Q: The target is a protein containing a resolvase/invertase-type recombinase catalytic domain, from Roseobacteraceae. Its sequence, possibly a single domain, is: MIAALYLRSATQNDDAIAEQHRSCAAHAAGRGWTVGEVFTDNGYNGLRDDRPGLGALRECLREGRASVVIAEDGVRFFRDLDKLADFAASCEAQGAKLSCVQGIGSMKNLMQRLIKEDIAERQRRTAGRTLA

The starting design is a 67-residue minibinder: SDEESAEKMLKIVDKMFDKMEKGELTDKEYKKYMDELDSVPSGSPIDKRIKKYLKAFIFIDYTDYVQ

Computed backbone of the complex, before any changes:
Amino acid sequence: MIAALYLRSATQNDDAIAEQHRSCAAHAAGRGWTVGEVFTDNGYNGLRDDRPGLGALRECLREGRASVVIAEDGVRFFRDLDKLADFAASCEAQGAKLSCVQGIGSMKNLMQRLIKEDIAERQRRTAGRTLA
Amino acid sequence: SDEESAEKMLKIVDKMFDKMEKGELTDKEYKKYMDELDSVPSGSPIDKRIKKYLKAFIFIDYTDYVQ
């Protein structure tokens, strides 16, 4: 697979970008993936949608120039979970995979917590109606 | 109904993660479970959001699993 890397720091920070680059490149190498294009938004907040590196990444995926996108974690793409989920869906729709170096264990725990919190919220609403 | 939808989604996700942790999830099973997850009725905006998030997280997690 050909991997695109996405690197982002909310403040201008060359060292943070360089560390993410090394980390994402090592992640690709460990999987036998070839690193292709590298997209960078240094000094851009993760709540902004108008990031130039992100825009170039979207075009790269739309044109099929990479089959997997790598970032250090999901927050590099978006601090907003809803936007991250939309981005992941967009990658899937375009036949690209999405990989996060920090990945597997923390994402599983977050998903389990979100499901449990939703069930508890609904049970509180049901219990409140019953008691009333 | 809404409680049943969230519980159904959780059960599907728990099966997927259990198989991934054991190294037993095949690509056919992944696609089958993702289709099953998508088919769970989700009438409320909260259920639709939970489904969207679960699909995205599994999609990301599965990318690294197949190494």
């Amino acid at each position: 697979m050909i991997a695109a890397l996405y690197l982002r720091s909310a403040t201008q920070n060359d060292d943070a970008i360089a560390e993410q680059h090394r980390s994402c490149a090592a992640h690709a190498a460990g999987r036998g993936w070839t690193v292709g294009e590298v997209f960078t938004d240094n000094g851009y907040n993760g709540l902004r949608d108008d990031r130039p590196g992100l825009g170039a990444l979207r075009e790269c995926l739309r044109e099929g120039r990479a089959s997997v996108v790598i970032a250090e974690d999901g927050v590099r793409f978006f601090r907003d979970l809803d936007k991250l989920a939309d981005f992941a869906a967009s990658c899937e729709a375009q036949g690209a995979k999405l990989s996060c170096v920090q990945g597997i264990g923390s994402m599983k725990n977050l998903m389990q917590r979100l499901i449990k919190e939703d069930i508890a919220e609904r049970q509180r609403r049901t219990a409140g109606r019953t008691l009333a | 109904s809404d409680e049943e939808s969230a519980e159904k989604m959780l059960k599907i996700v728990d099966k997927m993660f259990d198989k991934m942790e054991k190294g037993e999830l095949t690509d056919k099973e992944y696609k089958k479970y993702m289709d099953e997850l998508d088919s769970v009725p989700s009438g409320s905006p909260i259920d639709k959001r939970i489904k969207k998030y679960l699909k995205a997280f599994i999609f990301i997690d599965y990318t690294d699993y197949v190494q």

Where do they meet?

A: Mainly along the binder's third helix. The target offers a hydrophobic surface that includes Leu81, Ala88, Leu98, Ile104, Met107, Met111 and Leu114. Around it lie the acidic Asp82, Asp86, Glu92 and Asp118, while the strand from Lys97 to Cys100 offers hydrogen-bond partners. All structures and binding effects described here are model predictions, not experimental measurements.

Q: What comes of the binder swaps Ile46Leu and Asp64Asn?

A: The pair scores above the start and becomes the current lead. Both sit in helix 3, where Leu46 keeps isoleucine's contact with target Asp118. Asn64 gives up a salt bridge to target Arg31, retains hydrogen bonds to His27 and Ser99, and adds one to the Cys100 backbone. An amide can donate as well as accept hydrogen bonds, which may suit this strand, though neither swap is tested alone.

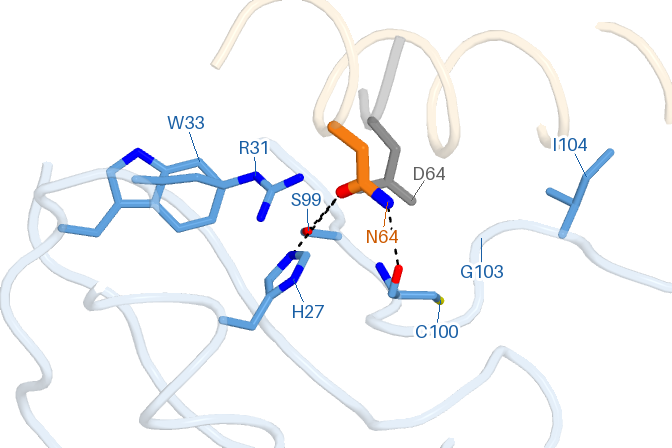
Asp64Asn is shown with the old side chain gray, the new one orange, and target residues including His27, Arg31, Ser99 and Cys100 blue. Throughout, dashed lines are the polar contacts of just the one model drawn; some don't hold up in repeat predictions, and the text doesn't count them.

Q: How about Ile50Val with Asn64Gln?

A: That scores far below the current lead. The smaller Val50 shifts from target Met111 to Ile115. Gln64 still bonds to the target's Cys100 backbone but loses His27 and Ser99, suggesting that the amide's reach matters.

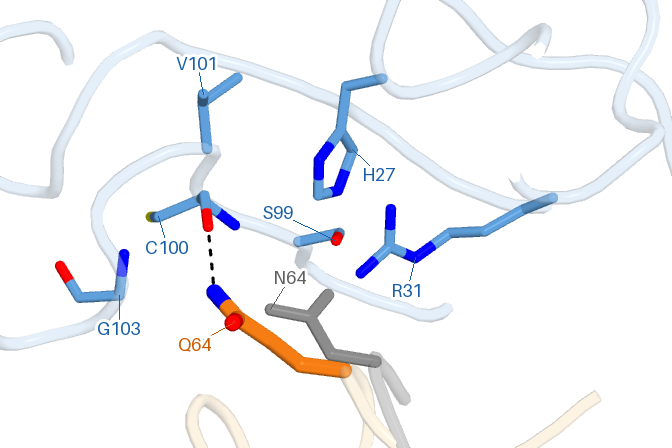
Asn64Gln is shown beside target His27, Ser99 and Cys100.

Q: And Phe59Ile with Gln67Tyr?

A: They are computed to be strongly unfavorable. Binder Phe59 lies against target Ala88, Glu92, Lys97 and Leu98, whereas isoleucine reaches only Glu92, so it probably cannot cover the same surface. At the binder's tail, Tyr67 trades target Arg31 for Met1 and Lys97.

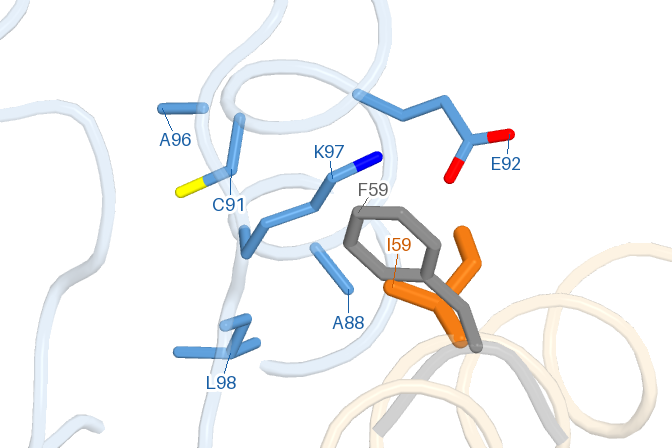
Phe59Ile appears with target Ala88, Glu92, Lys97 and Leu98.

Q: What happens with Leu10Asn and Ile60Trp?

A: The variant scores far below the current lead and cannot be placed reliably on the target. Binder Leu10, in helix 1, has no steady contact in the current lead, but Ile60 nestles against target Leu98, Cys100 and Ile104. Tryptophan may be too bulky there.

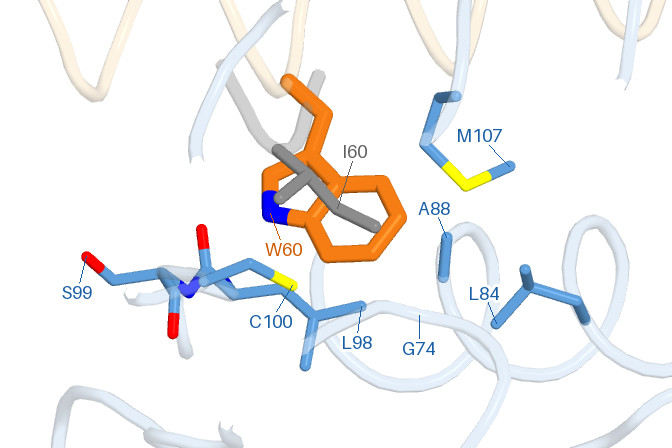
Ile60Trp is drawn among target Leu84, Leu98, Cys100 and Met107.

Q: What about Ala56Lys and Phe59Trp?

A: These are computed to be highly unfavorable, with no dependable binding position. Binder Ala56 faces target Ala85, a helical turn from the binder's Phe59. Enlarging both could crowd the helix off the surface.

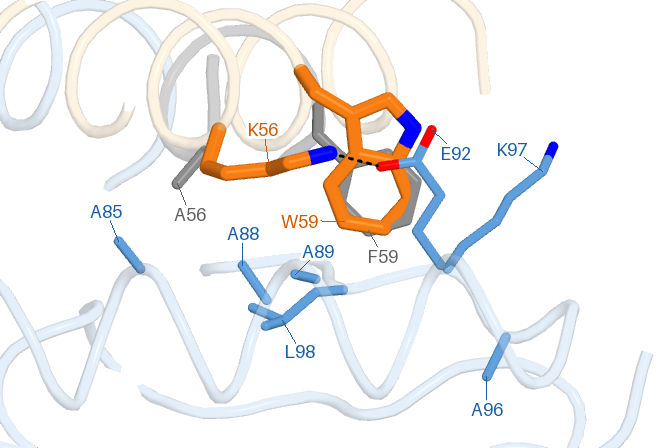
Phe59Trp and Ala56Lys appear near target Ala85, Ala88, Glu92 and Leu98.

Q: How do Asp2Ile, Phe17Trp, Ile60Trp and Gln67Glu fare together?

A: They score far below the current lead, and the complex is uncertain. Binder Asp2 and Phe17, in helix 1, have little or no target contact beforehand, while Gln67 rests on target Arg31. Tryptophan at 60 is again a suspect, but the other swaps could contribute.

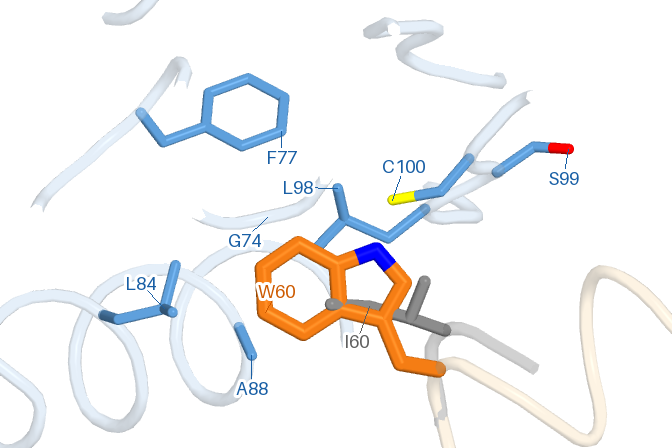
Ile60Trp is shown with target Phe77, Leu84, Leu98 and Cys100.

Q: What do Ala6Tyr and Phe59Lys do?

A: The pair is computed to be unfavorable. Tyr6 in helix 1 leans on target Ile115, which alanine only grazes. Lys59 forms a salt bridge with target Glu92 but gives up the ring's other contacts, and binder Thr63 loses its hold on target Leu98. A charge pair seems a poor substitute for that packing.

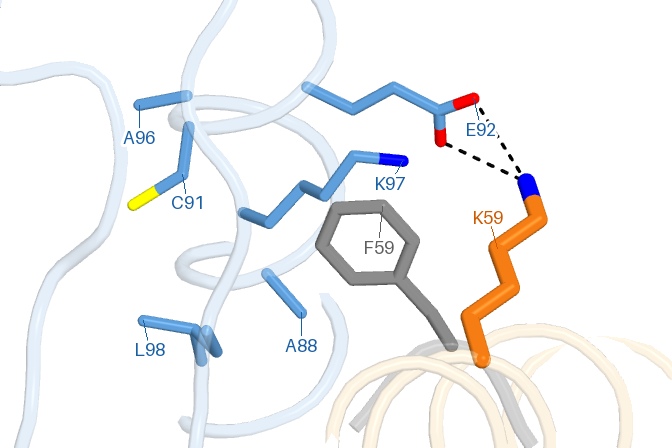
Phe59Lys is drawn beside target Ala88, Glu92 and Leu98.

Q: And Phe59Tyr with Thr63Asn?

A: This trial scores far below the current lead, without a trustworthy placement. Binder Thr63 normally lies along target Lys97, Leu98 and Ser99 and hydrogen-bonds to the Leu98 backbone. Changing it together with the nearby ring may unsettle the grip on the strand.

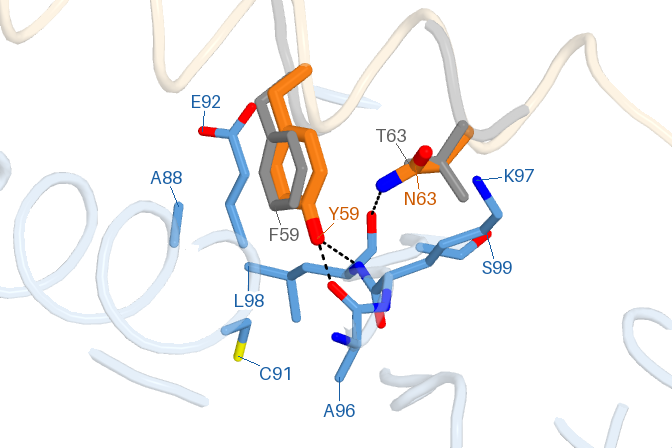
Phe59Tyr and Thr63Asn appear with target Glu92, Lys97, Leu98 and Ser99.

Q: What happens with Tyr53Val and Phe57Lys?

A: They score far above the current lead, and both are carried forward. In the middle of helix 3, Val53 gives up tyrosine's contacts with target Asp82 and Ala85, keeps Leu81 and Leu114, and adds Leu110. Lys57 loses target Leu81 but lies against Ile104, Met107 and Leu110 and hydrogen-bonds to the Gly105 backbone. Binder Arg49 also gains a salt bridge to target Asp82.

Removing the rings may let the helix settle more snugly, with lysine supplying both a greasy stem and a polar tip. The gain belongs to the pair.

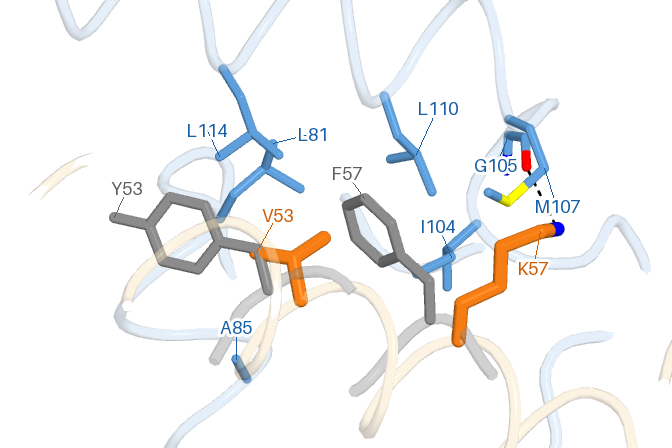
Tyr53Val and Phe57Lys are shown with target Leu81, Ile104, Gly105, Leu110 and Leu114.

Q: How about Leu10Gln and Gln67Asn?

A: The result is about level, so the current lead stays. Binder position 10 moves from target Met111 to Met107. The shorter Asn67 keeps target Trp33 but loses Met1 and Arg31, while binder Arg49 gains a salt bridge to target Glu117. These changes may be minor or may cancel.

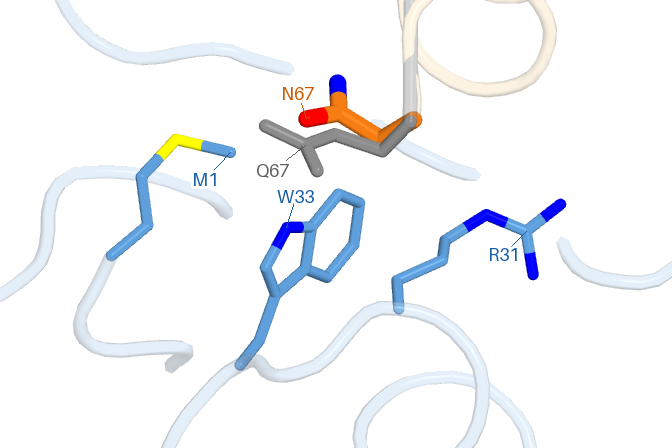
Gln67Asn is drawn with target Met1, Arg31 and Trp33.

Q: What comes of Ile50Phe, Lys52Phe, Ile60Val and Asn64Leu?

A: The set is computed to be strongly unfavorable, and no reliable complex emerges. Phenylalanine cannot make binder Lys52's salt bridges to target Asp82 and Asp86, nor can leucine make Asn64's side-chain hydrogen bonds. Those losses are plausible causes, alongside reshaped packing at 50 and 60.

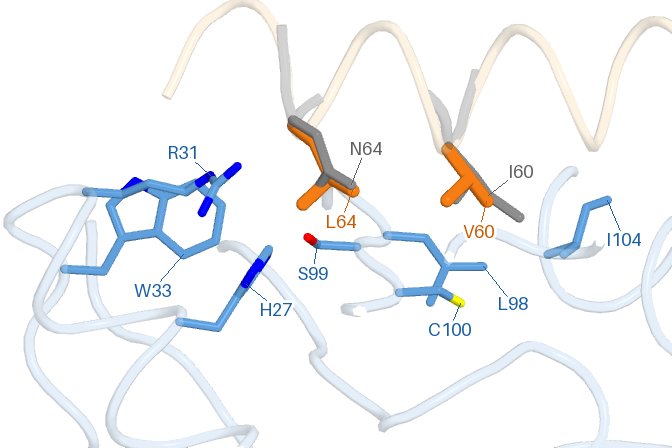
Asn64Leu and Ile60Val are overlaid on the earlier design's pose, near target His27, Leu98, Ser99 and Cys100.

Q: And Ile50Phe, Phe59Leu, Ile60Arg and Gln67Glu?

A: Together they score far below the current lead, leaving the binder's position unresolved. Arg60 would bring a charge to where isoleucine meets target Leu98, Cys100 and Ile104, and Leu59 removes the neighboring ring. Either could be costly, but neither is isolated.

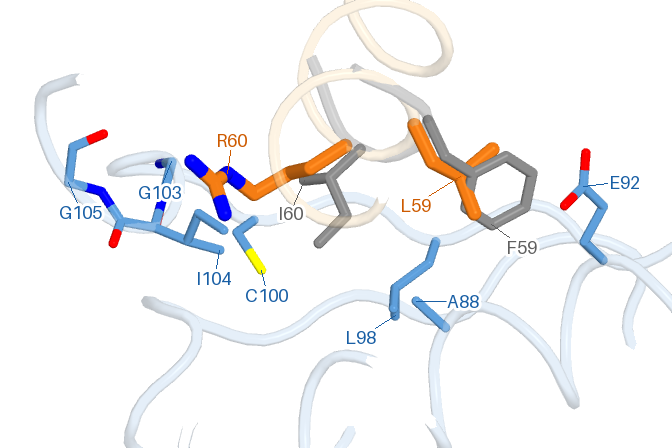
Ile60Arg and Phe59Leu are overlaid on the earlier design's pose, beside target Ala88, Leu98, Cys100 and Ile104.

Q: What do Phe59Tyr and Asn64His give?

A: A design that scores below the current lead. Tyr59 adds a hydrogen bond to the target's Ala96 backbone but loses Ala88 and Cys91. His64 keeps bonds to target Ser99 and Cys100 and exchanges His27 for Arg31. Binder Arg49 also loses its salt bridge to target Asp82. The new bonds apparently do not repay the losses.

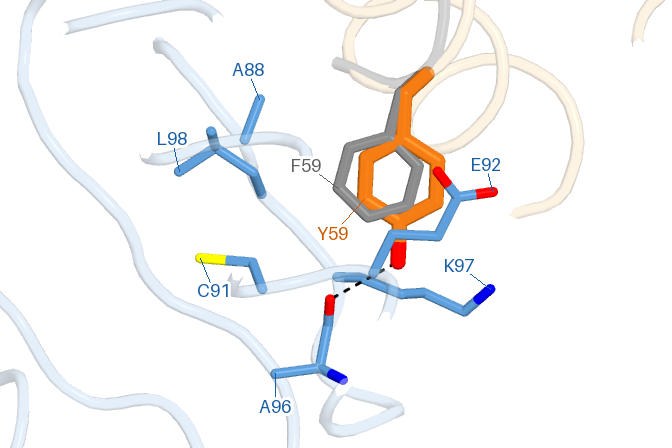
Phe59Tyr appears among target Ala88, Cys91, Glu92 and Ala96.

Q: How do Ile50His and Gln67Leu fare?

A: They are computed to be very unfavorable. His50 keeps target Met111, adds Leu114 and hydrogen-bonds to Asp118. Leu67 trades target Arg31 for Lys97, and binder Thr63 loses target Trp33. The contacts do not explain so large a drop, though partly burying a polar ring might carry a cost.

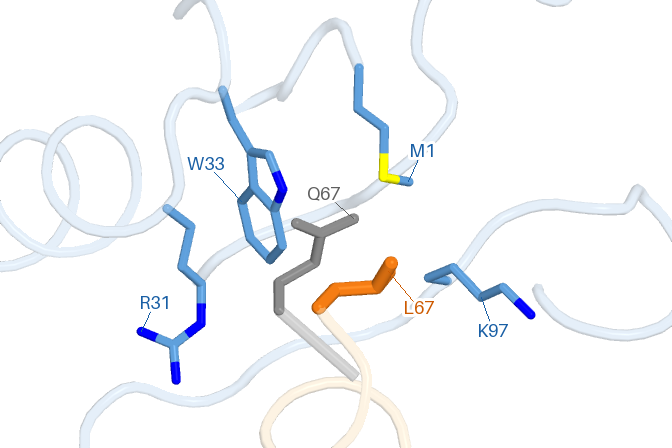
Gln67Leu is shown with target Met1, Arg31, Trp33 and Lys97.

Q: What about Leu10Phe, Leu46Tyr, Lys52Tyr and Leu54Glu?

A: This variant scores far below the current lead and has no convincing placement. Tyr52 removes the charge paired with target Asp82 and Asp86, while Glu54 puts an acid where leucine touches target Met107. Both look mismatched, and the added bulk at binder positions 10 and 46 may also matter.

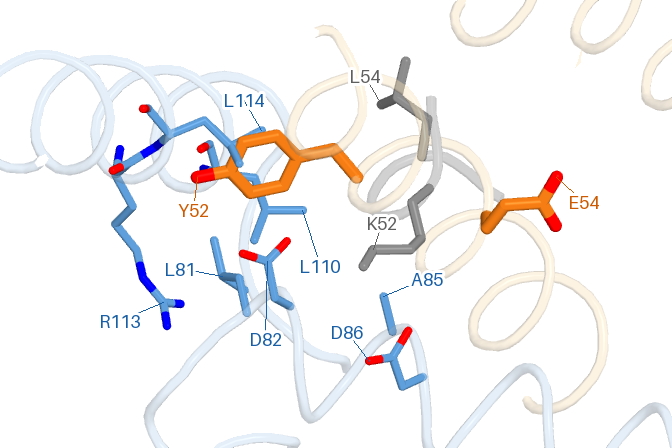
Lys52Tyr and Leu54Glu are overlaid on the earlier design's pose, with target Asp82, Asp86, Leu110 and Leu114.

Q: What comes of Leu10Gln, Met34Gln, Ser42Ala and Pro45Arg?

A: The combination is computed to be favorable and becomes the current lead. Gln34 in helix 2 hydrogen-bonds to target Glu92, where methionine has no steady contact. Gln10 keeps target Met111, and binder loop position 42 stays off the interface. Arg45 in helix 3 comes near target Arg125, a potentially repulsive pairing. The new hydrogen bond may help, but the trial cannot separate it from the other changes.

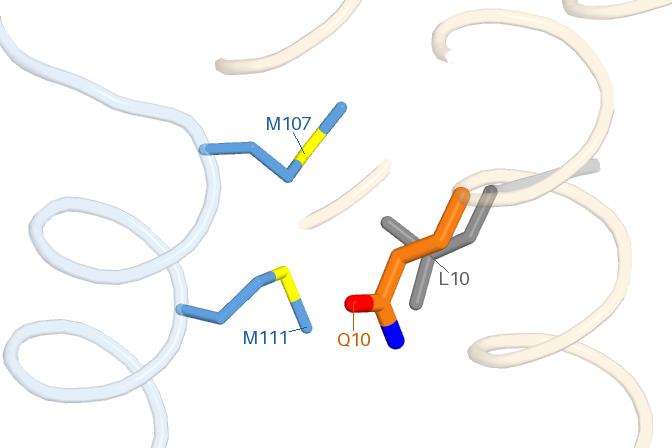
Leu10Gln is drawn beside target Met107 and Met111.

Q: And Arg49Leu with Asp61Asn?

A: The pair scores far below the current lead, and the binder sits differently. Leu49 still touches target Asp82 but cannot form arginine's salt bridge. Binder position 61 only brushes the target, at Gly103 before and Cys100 after. The lost charge pair may matter, though the shifted binder makes the cause hard to assign.

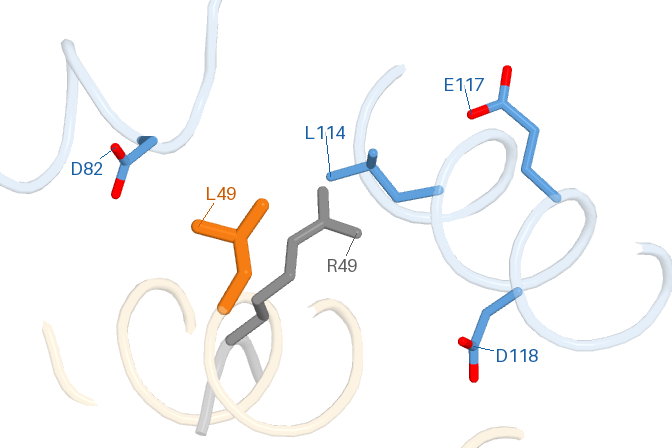
Arg49Leu appears with target Asp82, Leu114, Glu117 and Asp118.

Q: How about Asp14Arg and Lys55Arg?

A: They are computed to be roughly neutral and are not kept. Arg14 in helix 1 rests on target Met107, which aspartate hardly reaches, and Arg55 in helix 3 makes a new salt bridge to target Glu92. Extra contacts evidently need not improve predicted binding.

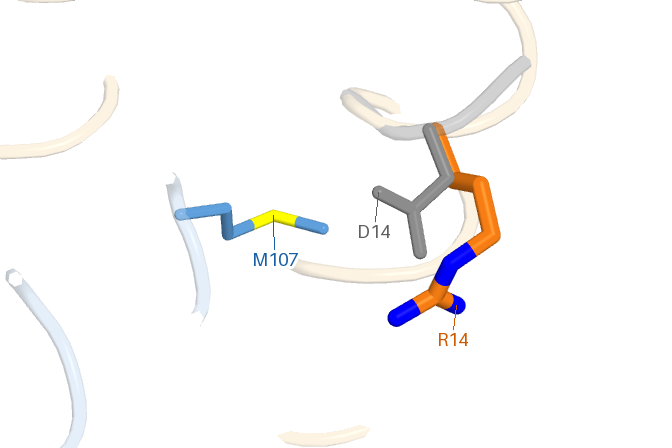
Asp14Arg is shown beside target Met107.

Q: What happens with Asp2Gln and Arg49Lys?

A: The design scores about even with the current lead, which stays. Binder position 2 has no steady contact either way. Lys49 pairs with target Glu121 in place of Asp82, and binder Lys52 loses its contact with target Ala85. Compared with the leucine trial, this suggests that a positive charge at 49 matters more than its exact partner.

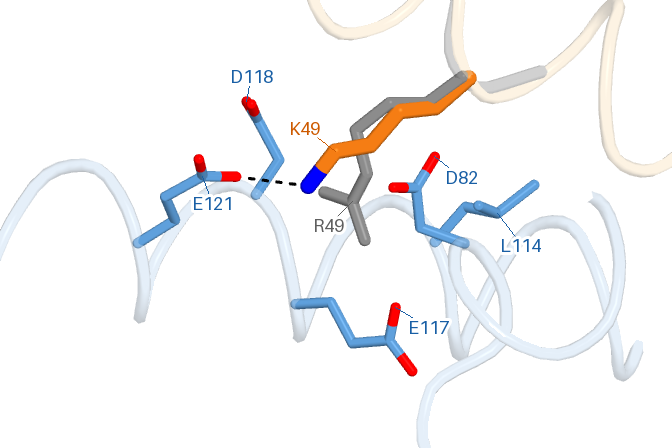
Arg49Lys is drawn with target Asp82, Glu117, Asp118 and Glu121.

Q: Which design comes out best overall?

A: The one carrying Leu10Gln, Met34Gln, Ser42Ala, Pro45Arg, Ile46Leu, Tyr53Val, Phe57Lys and Asp64Asn. It scores far above the start, and its interface is predicted with confidence. Its sequence is: SDEESAEKMQKIVDKMFDKMEKGELTDKEYKKYQDELDSVPAGSRLDKRIKKVLKAKIFIDYTNYVQ

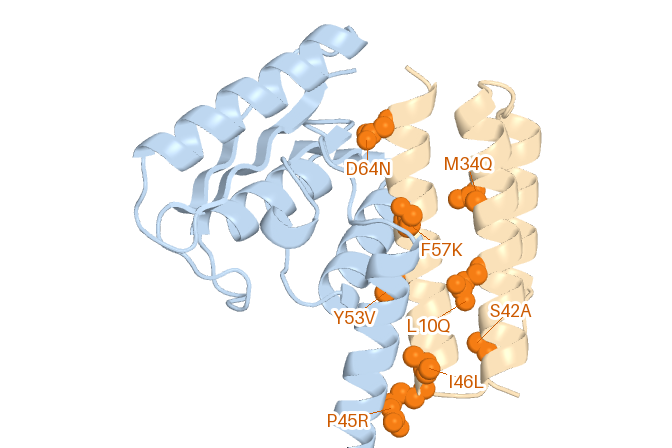
The whole final complex shows the target in pale blue and the binder in pale orange, with side chains that differ from the start as orange spheres.

Q: What does this target want from a binder?

A: The predictions favor a helix with a closely fitted hydrophobic face. On the binder, Ile50 and Val53 cover the target patch of Leu81, Leu110, Met111 and Leu114. Binder Leu54 meets target Met107, and the small Ala56 faces target Ala85. Further along, binder Phe59 and Ile60 flank target Leu98. The largest step up comes with valine at 53 and lysine at 57 together, replacing aromatic rings and reaching the target's Gly105 backbone.

Around that face, they favor well-placed polar groups. Binder Thr63 and Asn64 hydrogen-bond to the target strand, positive side chains at 49 and 52 pair with the target's acids, and Gln34 may help at target Glu92.

They disfavor designs that replace Phe59 or Ile60, exchange Asn64 for glutamine, histidine or leucine, or put valine, phenylalanine or histidine at 50. The same goes for designs that remove the charge at 49 or 52, add an acid at 54, or enlarge Ala56. Because every trial combines swaps, these preferences for individual positions remain inferences from the predictions.